The binder covers a largely nonpolar surface on an alpha/beta hydrolase fold domain-containing protein from Hyphomicrobiales, formed by a strand, two helices and neighbouring loops. It is a helical minibinder of 93 residues. All structures here are computed, and every shift in binding is a prediction, not a measurement.

Target sequence: MVGNSAGAGLALAACQWLRDRGHRQPNAMVLISPAADASISRPEQVAIAARDPIQDIPGIIEAARLYAGELDVGHPFVSPLNGGFRSLAPMIISSGTRDLLYPDSVDIAARAKAVGVPAELHLLRDQPHNYALMPTPEGRQARKIILRAVA

Starting binder: PREEALKAIEKVRKLISSEDFEEKFEEIVEMIQKILEKMIEELEGTSQGQNFKNIYDIFKIFQKLFKNGDLSWDEKKQVLQMIAAAMAMALAI

The two are predicted to dock like this:
């Protein structure tokens, strides 16, 4: 199961929903620049925003509001960091550090590892949101790494 | 086109929350599919377009699960809530 940005958040939330309902997990998740916390409340995001060439805090707060809609921002459908990580599929996570959302990737990996779920975290310094999808040398290398990891 | 997609997603989310959900279920599923197909086509070759394609693939997995008949109406609503939320976020980032 593959997702990028909001689609990666959906992949994680969907796997949590499948787990809670007794349905089969996919063989693996690929989470590219995931959005997994609609609260947008981490103090370090202010400093990251200054270096993020694509996103800013007002824009991400609006995106989070649209994401939550009438749901509470802490609800696991829109903040799967809160949904618990036991028994989830193994995951490969890719993020650049010039991404306002990259702390979500760090937290996903940490929470999965804490409950024994395999998680590979691939951070690349100074890369932007969704860099693994870009037609750049860094993007091509990230895609090679992801493909080898799921093989 | 973005504003039209946001309005369509908002309509879908309202129908999911409505008293008419069970009656409108197949219409809601069809609306979601049309929105995703339009966004994938209009945004082809971009990371945002890839976001909608990945959401579409997950939606197709759940469509198969809907057909197997094991889901309650509340479970179908939850799945459609997750998908609609992701679609709204995908337009923003």
């Amino acid at each position: 199961m593959v997702g990028n940005s909001a689609g990666a958040g959906l992949a994680l939330a969907a796997c949590q929903w499948l787990r809670d309902r007794g349905h089969r997990q996919p063989n693996a998740m690929v989470l590219i620049s995931p959005a997994a916390d609609a609260s947008i409340s981490r103090p370090e995001q202010v400093a990251i925003a200054a270096r993020d060439p694509i996103q800013d805090i007002p824009g991400i707060i609006e995106a989070a509001r649209l994401y939550a809609g009438e749901l509470d921002v802490g609800h696991p459908f829109v903040s799967p960091l809160n949904g618990g990580f036991r028994s989830l599929a193994p995951m490969i996570i890719s993020s650049g550090t010039r991404d306002l959302l990259y702390p979500d990737s760090v937290d996903i990996a940490a929470r999965a590892k804490a409950v024994g779920v395999p998680a590979e975290l691939h951070l690349l310094r100074d890369q932007p949101h969704n860099y693994a999808l870009m037609p750049t040398p860094e993007g091509r290398q990230a895609r090679k790494i992801i493909l080898r990891a799921v093989a | 086109p973005r504003e039209e997609a946001l309005k369509a997603i908002e309509k879908v989310r309202k129908l999911i929350s409505s008293e008419d959900f069970e009656e409108k279920f197949e219409e809601i599923v069809e609306m979601i599919q049309k929105i995703l197909e339009k966004m994938i086509e209009e945004l082809e070759g971009t990371s945002q377009g890839q976001n909608f394609k990945n959401i579409y693939d997950i939606f197709k997995i759940f469509q198969k699960l809907f057909k197997n008949g094991d889901l309650s109406w509340d479970e179908k609503k939850q799945v459609l809530q997750m998908i609609a939320a992701a679609m709204a976020m995908a337009l923003a980032i």

The binder's third helix runs from the target's N4 past L10 and A14 to H23. Its fourth helix crosses the target's W17, F77 and Y67. Each trial modifies the parent, meaning the best design so far. The changes always refer to binder residues.

## Trial 1

S47N + F62I + M82D alters both helices. S47 hydrogen-bonds through its backbone to the target's N4, while F62 and M82 share the target's A14 and W17. The design ranks far worse, and no reliable bound arrangement emerges. A likely culprit is the aspartate, which brings a charge to a nonpolar patch, although the three changes cannot be separated.

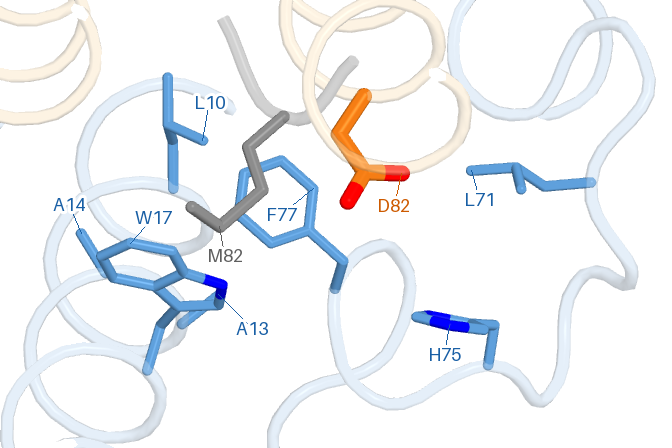
M82D, with the old side chain in gray, the new one in orange and target residues, including A13, A14, W17 and F77, in blue. The close-ups each come from a single predicted structure, whose polar contacts are dashed; only those that persist from model to model count as bonds in the text.

## Trial 2

In L71F + E75D + Q78E, all three original residues touch the target's W17. E75 also forms a salt bridge with target R21, and Q78 hydrogen-bonds to both. Predicted affinity is essentially unchanged, so the parent stays. Both new acids pair with R21, and F71 reaches target H23, but some contacts elsewhere disappear. This edge seems to accept different acidic arrangements.

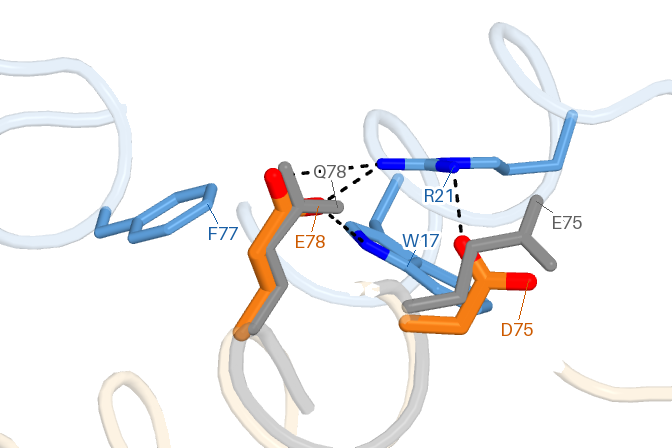
Q78E and E75D beside target W17, R21 and F77.

## Trial 3

Next is F62Y + Q81E. F62 lies against the target's A14, W17 and L18, and Q81 against its F77. Predicted affinity decreases sharply. Y62 hydrogen-bonds to the backbone of A14 but loses L18, while E81 still touches F77. Either the hydroxyl or the new charge may cost more to strip of water than these nonpolar surroundings repay.

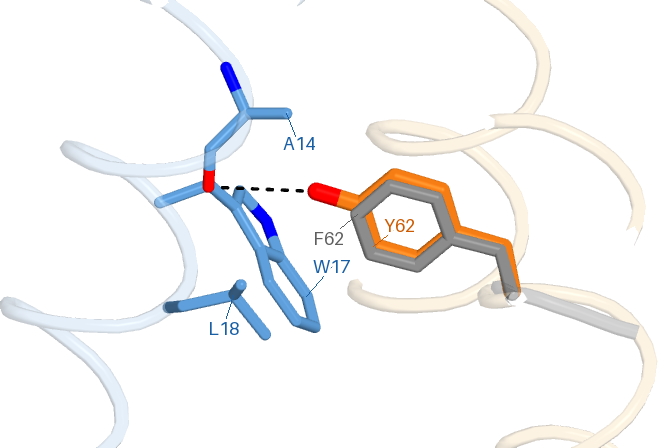
F62Y with target A14, W17 and L18.

## Trial 4

I58R + L71M replaces an isoleucine nestled among the target's M1, L10 and A11, and a leucine on its W17. The result is a much poorer predicted binder. M71 retains W17. R58 finds the backbone of target V2 but gives up A11, and neighbouring binder residues lose contacts. A long, charged side chain probably fits this hydrophobic site badly.

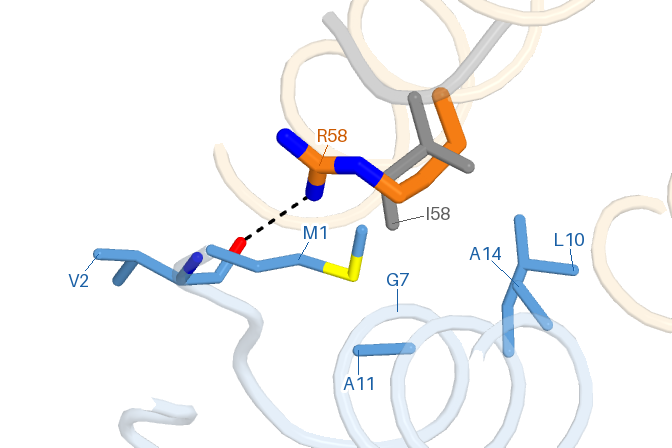
I58R among target M1, V2, L10 and A11.

## Trial 5

N51S + L65M + I93L spans the interface. N51 hydrogen-bonds to the target's N4 and G7, L65 touches its H23, and the terminal I93 only grazes the area around its A6 and I60. Predicted affinity increases, and this design becomes the parent.

S51 bonds to both the backbone and side chain of N4, and M65 adds target L18. L93 settles against A6 and I60, with its backbone bonding to target Q55. Each change offers a plausible improvement in fit, so the credit belongs to the set.

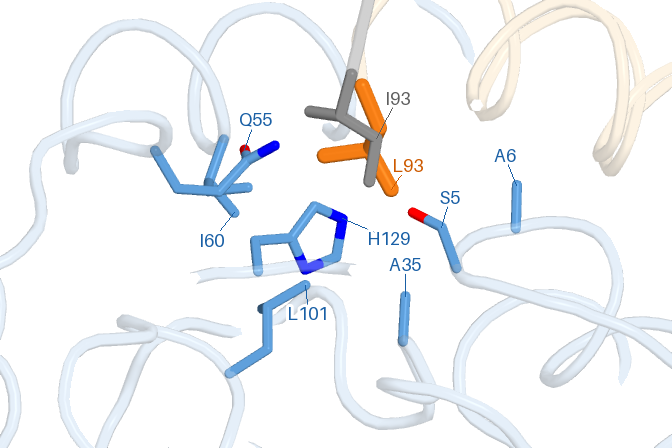
I93L near target A6, Q55, I60 and L101.

## Trial 6

K67E + E75D pairs a lysine that has no lasting target contact with the glutamate that meets target W17 and R21. The design ranks level with the parent and is not kept. E67 stays clear of the target, and D75 preserves the salt bridge, suggesting again that the shorter acid suffices.

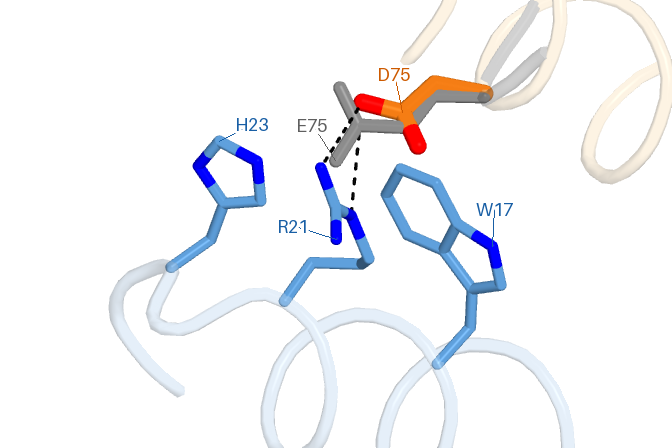
E75D next to target W17, R21 and H23.

## Trial 7

With D70E + Q78E + A88L, the starting points are D70, which brushes target H23; Q78, bonded to target W17 and R21; and A88, on target Y67. There is no appreciable shift in predicted affinity. E70 remains peripheral, E78 forms a salt bridge with R21, and L88 still touches Y67. The added charge pair may gain little because water competes for it.

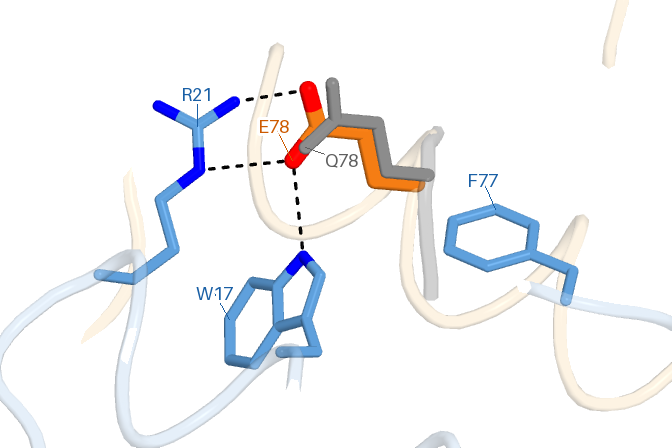
Q78E with target W17, R21 and F77.

## Trial 8

S47T + I58T + L93F changes a serine bonded to the target's N4 and N130, the isoleucine on its M1, L10 and A11, and the leucine on its A6 and I60. The ranking holds steady, and the parent stands. T47 keeps its bonds and adds target L133. T58 retains only L10, while F93 lies against target A35, I60 and L101. Gains at the ends may offset lost packing at position 58.

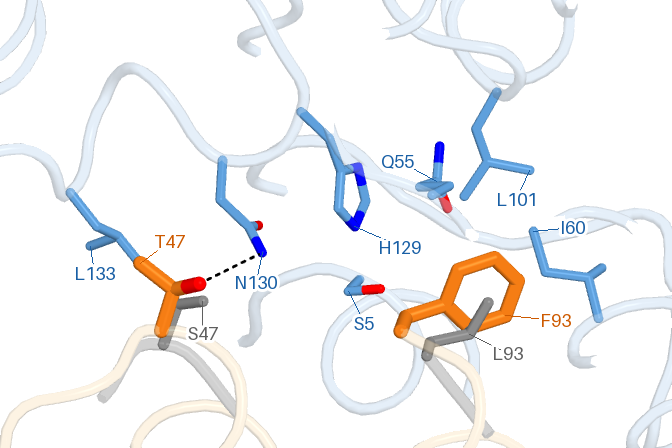
L93F and S47T near target I60, L101, N130 and L133.

## Trial 9

A88L + M89P falls late in the fourth helix, where A88 touches target Y67 and M89 spans target A6, A63 and Y67. This is an equally good predicted binder, and is not adopted. L88 stays on Y67, whereas P89 keeps only A6. Proline usually disturbs a helix, so its proximity to the chain's end may limit the damage.

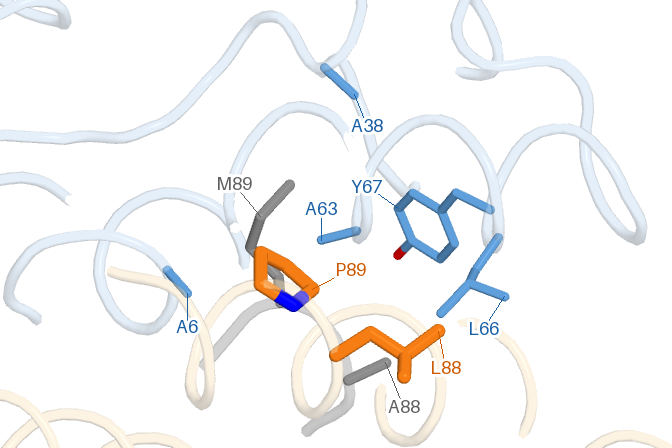
M89P and A88L by target A6, A63 and Y67.

## Trial 10

In R2S + N54L, the original R2 makes a salt bridge with target E62, and N54 rests on target G3 while hydrogen-bonding to N4. The design ranks worse. S2 makes no persistent contact, and L54 touches target V2, G3 and G7 but loses the hydrogen bond. Nonpolar packing may be a poor substitute beside the strand's polar groups, though the lost salt bridge could also contribute.

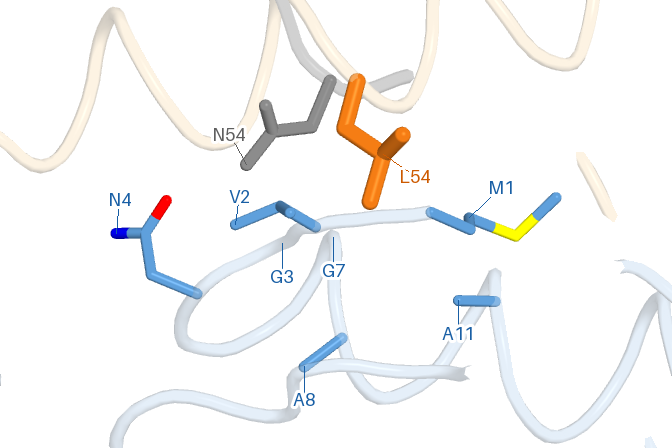
N54L against target V2, G3, N4 and G7.

## Trial 11

R2N + A88F + A92V again replaces the partner of target E62, along with alanines touching target Y67 and A63, respectively. Predicted affinity stays about the same, as does the parent. F88 covers both Y67 and A63, and V92 remains on A63. The salt bridge vanishes without a net penalty, which points toward N54L as the problem in trial 10, unless the larger side chains compensate here.

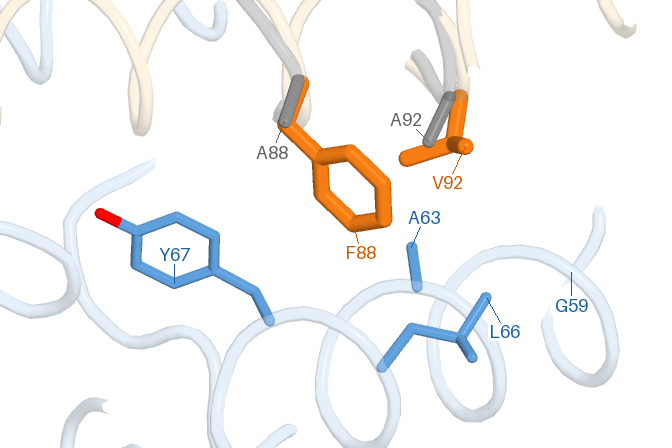
A92V and A88F facing target A63, L66 and Y67.

## Trial 12

I61M + A85V changes an isoleucine that scarcely reaches target M1 and an alanine on target Y67. The pair gives a better predicted binder and is carried forward as the new parent. M61 now rests against M1. V85 touches both Y67 and target V78, and its backbone hydrogen-bonds to Y67. Both changes seem to fill spare room with nonpolar atoms, and neither is tested alone.

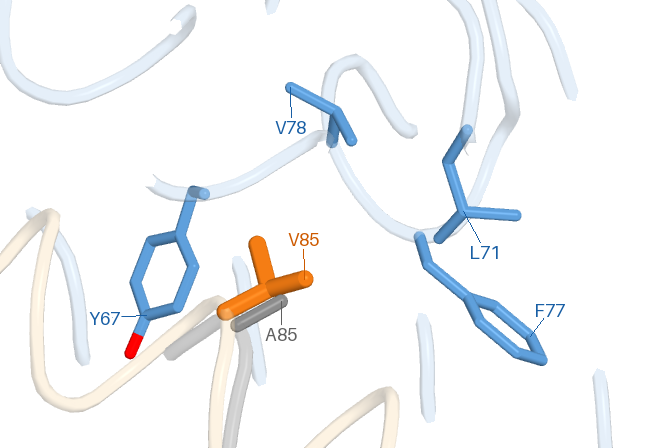
A85V among target Y67, L71, F77 and V78.

## Trial 13

S47N + Q78H + A86G involves the serine bonded to target N4 and N130, the glutamine bonded to target W17 and R21, and an alanine on target L10. It ranks alongside the parent, which is retained. N47 keeps the backbone bond to N4, H78 touches only target F77, and G86 loses L10. The side-chain hydrogen bonds at 47 and 78 therefore look dispensable, and S47N is an unlikely cause of the collapse in trial 1.

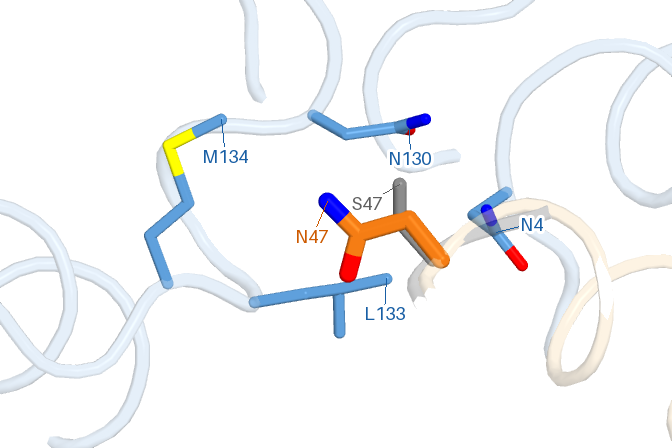
S47N with target N4, N130 and L133.

## Trial 14

In S47H + F62W + Q81V, S47 starts out bonded to target N4 and N130, F62 lies on target A14 and W17, and Q81 on target F77. Predicted affinity hardly moves, so the changes are dropped. H47 keeps the backbone bond and reaches target M134, W62 adds target L10, and V81 leaves F77. The binder's M82 meanwhile loses L10 and A14. Since tryptophan fits, size alone probably does not explain the result with tyrosine in trial 3.

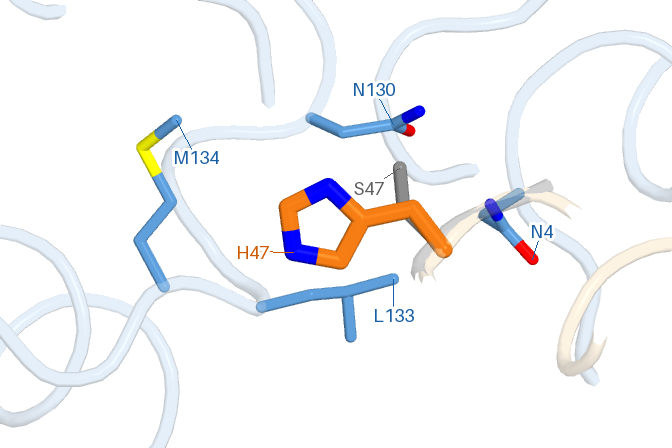
S47H near target N4, N130, L133 and M134.

## Trial 15

E10S + I58W + Q78L combines a glutamate without stable target contacts, the isoleucine on target M1, L10 and A11, and the glutamine bonded to target W17 and R21. Predicted affinity decreases. S10 stays out of contact, and L78 keeps only target F77, as histidine did without penalty. W58 extends to target A14, C15 and L18, while the binder's M61 loses M1. Crowding is a plausible explanation, since position 58 tolerated the compact threonine but fared badly with arginine.

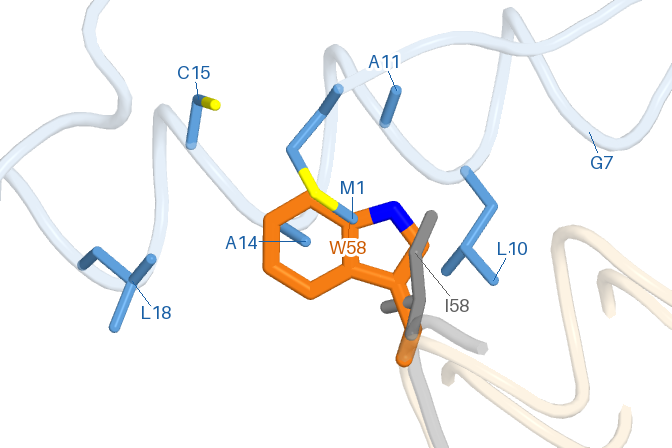
W58, from the change I58W, among target M1, L10, A11, A14, C15 and L18.

## Trial 16

L71M + E75W changes two neighbours of target W17, one of them the salt-bridge partner of target R21. The design ranks neither better nor worse, leaving the parent in place. M71 still touches W17, and W75 lies against W17 and R21. Aromatic packing may substitute for the charge pair. The tolerance of L71M also suggests that I58R drove the loss in trial 4.

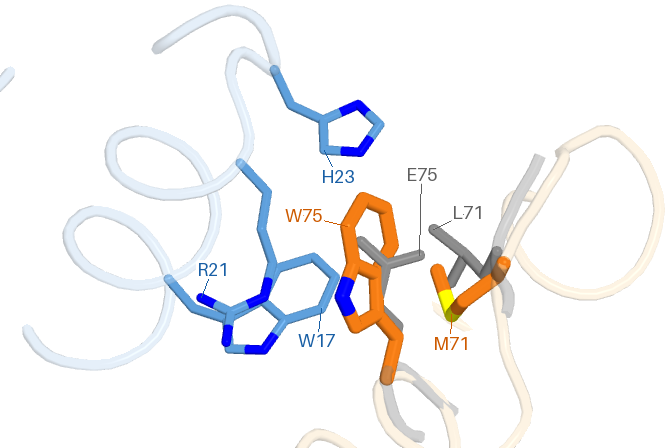
E75W and L71M around target W17, R21 and H23.

## Trial 17

I83V + V85I + M87L makes conservative changes in the fourth helix. I83 touches target L10, V85 meets target Y67 and V78, and M87 has no regular partner. The result is a comparable predicted binder and is not kept. V83 largely withdraws from L10, and L87 remains out of contact. I85 trades Y67 for target A68 and F77 while keeping V78, so either branched side chain appears to suit this spot.

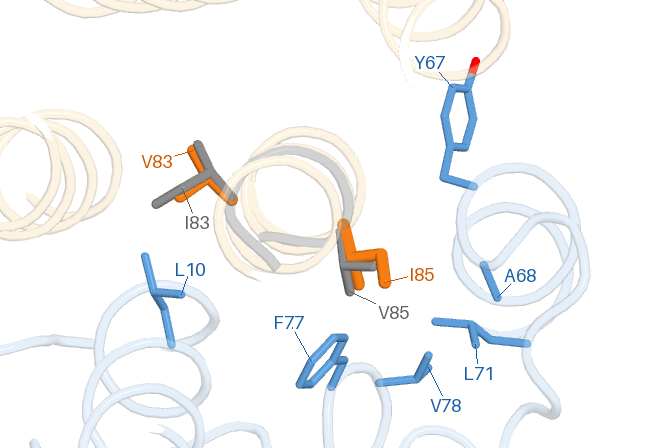
V85I and I83V with target L10, A68, F77 and V78.

## Trial 18

N54E + Q78M + V85A replaces an asparagine bonded to the backbone of target N4, the glutamine bonded to target W17 and R21, and the valine on target Y67 and V78. It ranks worse than the parent. E54 bonds to N4, but the binder's Q50 and S51 lose contacts there. M78 lies against R21 and target F77 without hydrogen bonds, and A85 loses V78 and the bond to Y67. Disturbance around N4 and reduced packing at 85 could both contribute.

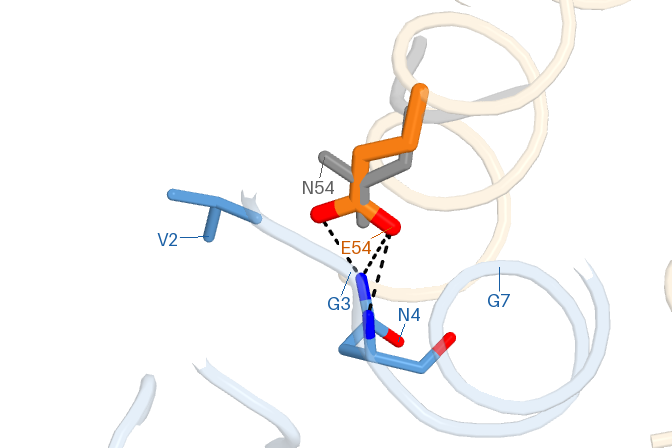
N54E beside target V2, G3, N4 and G7.

## What the target wants

The best design comes from trial 12 and carries N51S + I61M + L65M + A85V + I93L. It ranks better than the start, and its interface is predicted with confidence.

Final binder: PREEALKAIEKVRKLISSEDFEEKFEEIVEMIQKILEKMIEELEGTSQGQSFKNIYDIFKMFQKMFKNGDLSWDEKKQVLQMIAVAMAMALAL

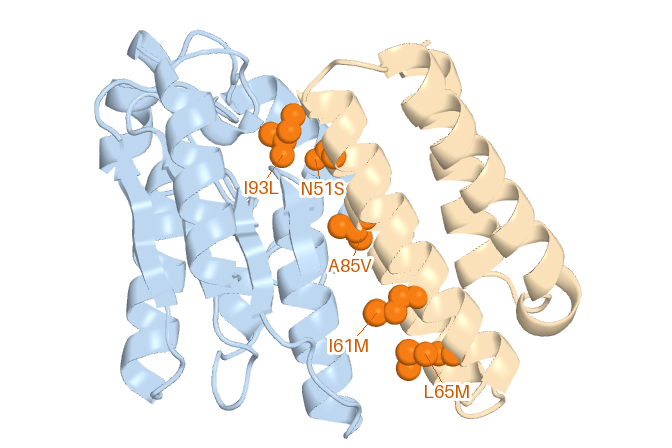
The final complex, with the target in pale blue, the binder in pale orange and side chains that differ from the start as orange spheres.

The predictions favor a nonpolar centre, with binder I58, F62 and M82 covering target L10, A11, A14 and W17. Position 58 appears to need a compact side chain, 62 a phenylalanine or tryptophan, and 82 an uncharged, hydrophobic one such as methionine. Around that centre, they favor methionines at binder positions 61 and 65, a branched hydrophobic residue at 85 near target V78, and leucine or phenylalanine at 93 against target I60.

At target N4, the favored arrangement uses small polar residues, binder S51 and N54, plus a backbone bond from position 47, whose side chain can vary. Binder positions 71, 75, 78 and 88 are also permissive, and additional salt bridges to target R21 bring no predicted gain.

The things to avoid, judging from combined changes, are charge at binder positions 58 and 82, great bulk at 58, leucine or glutamate at 54, and tyrosine at 62 together with glutamate at 81.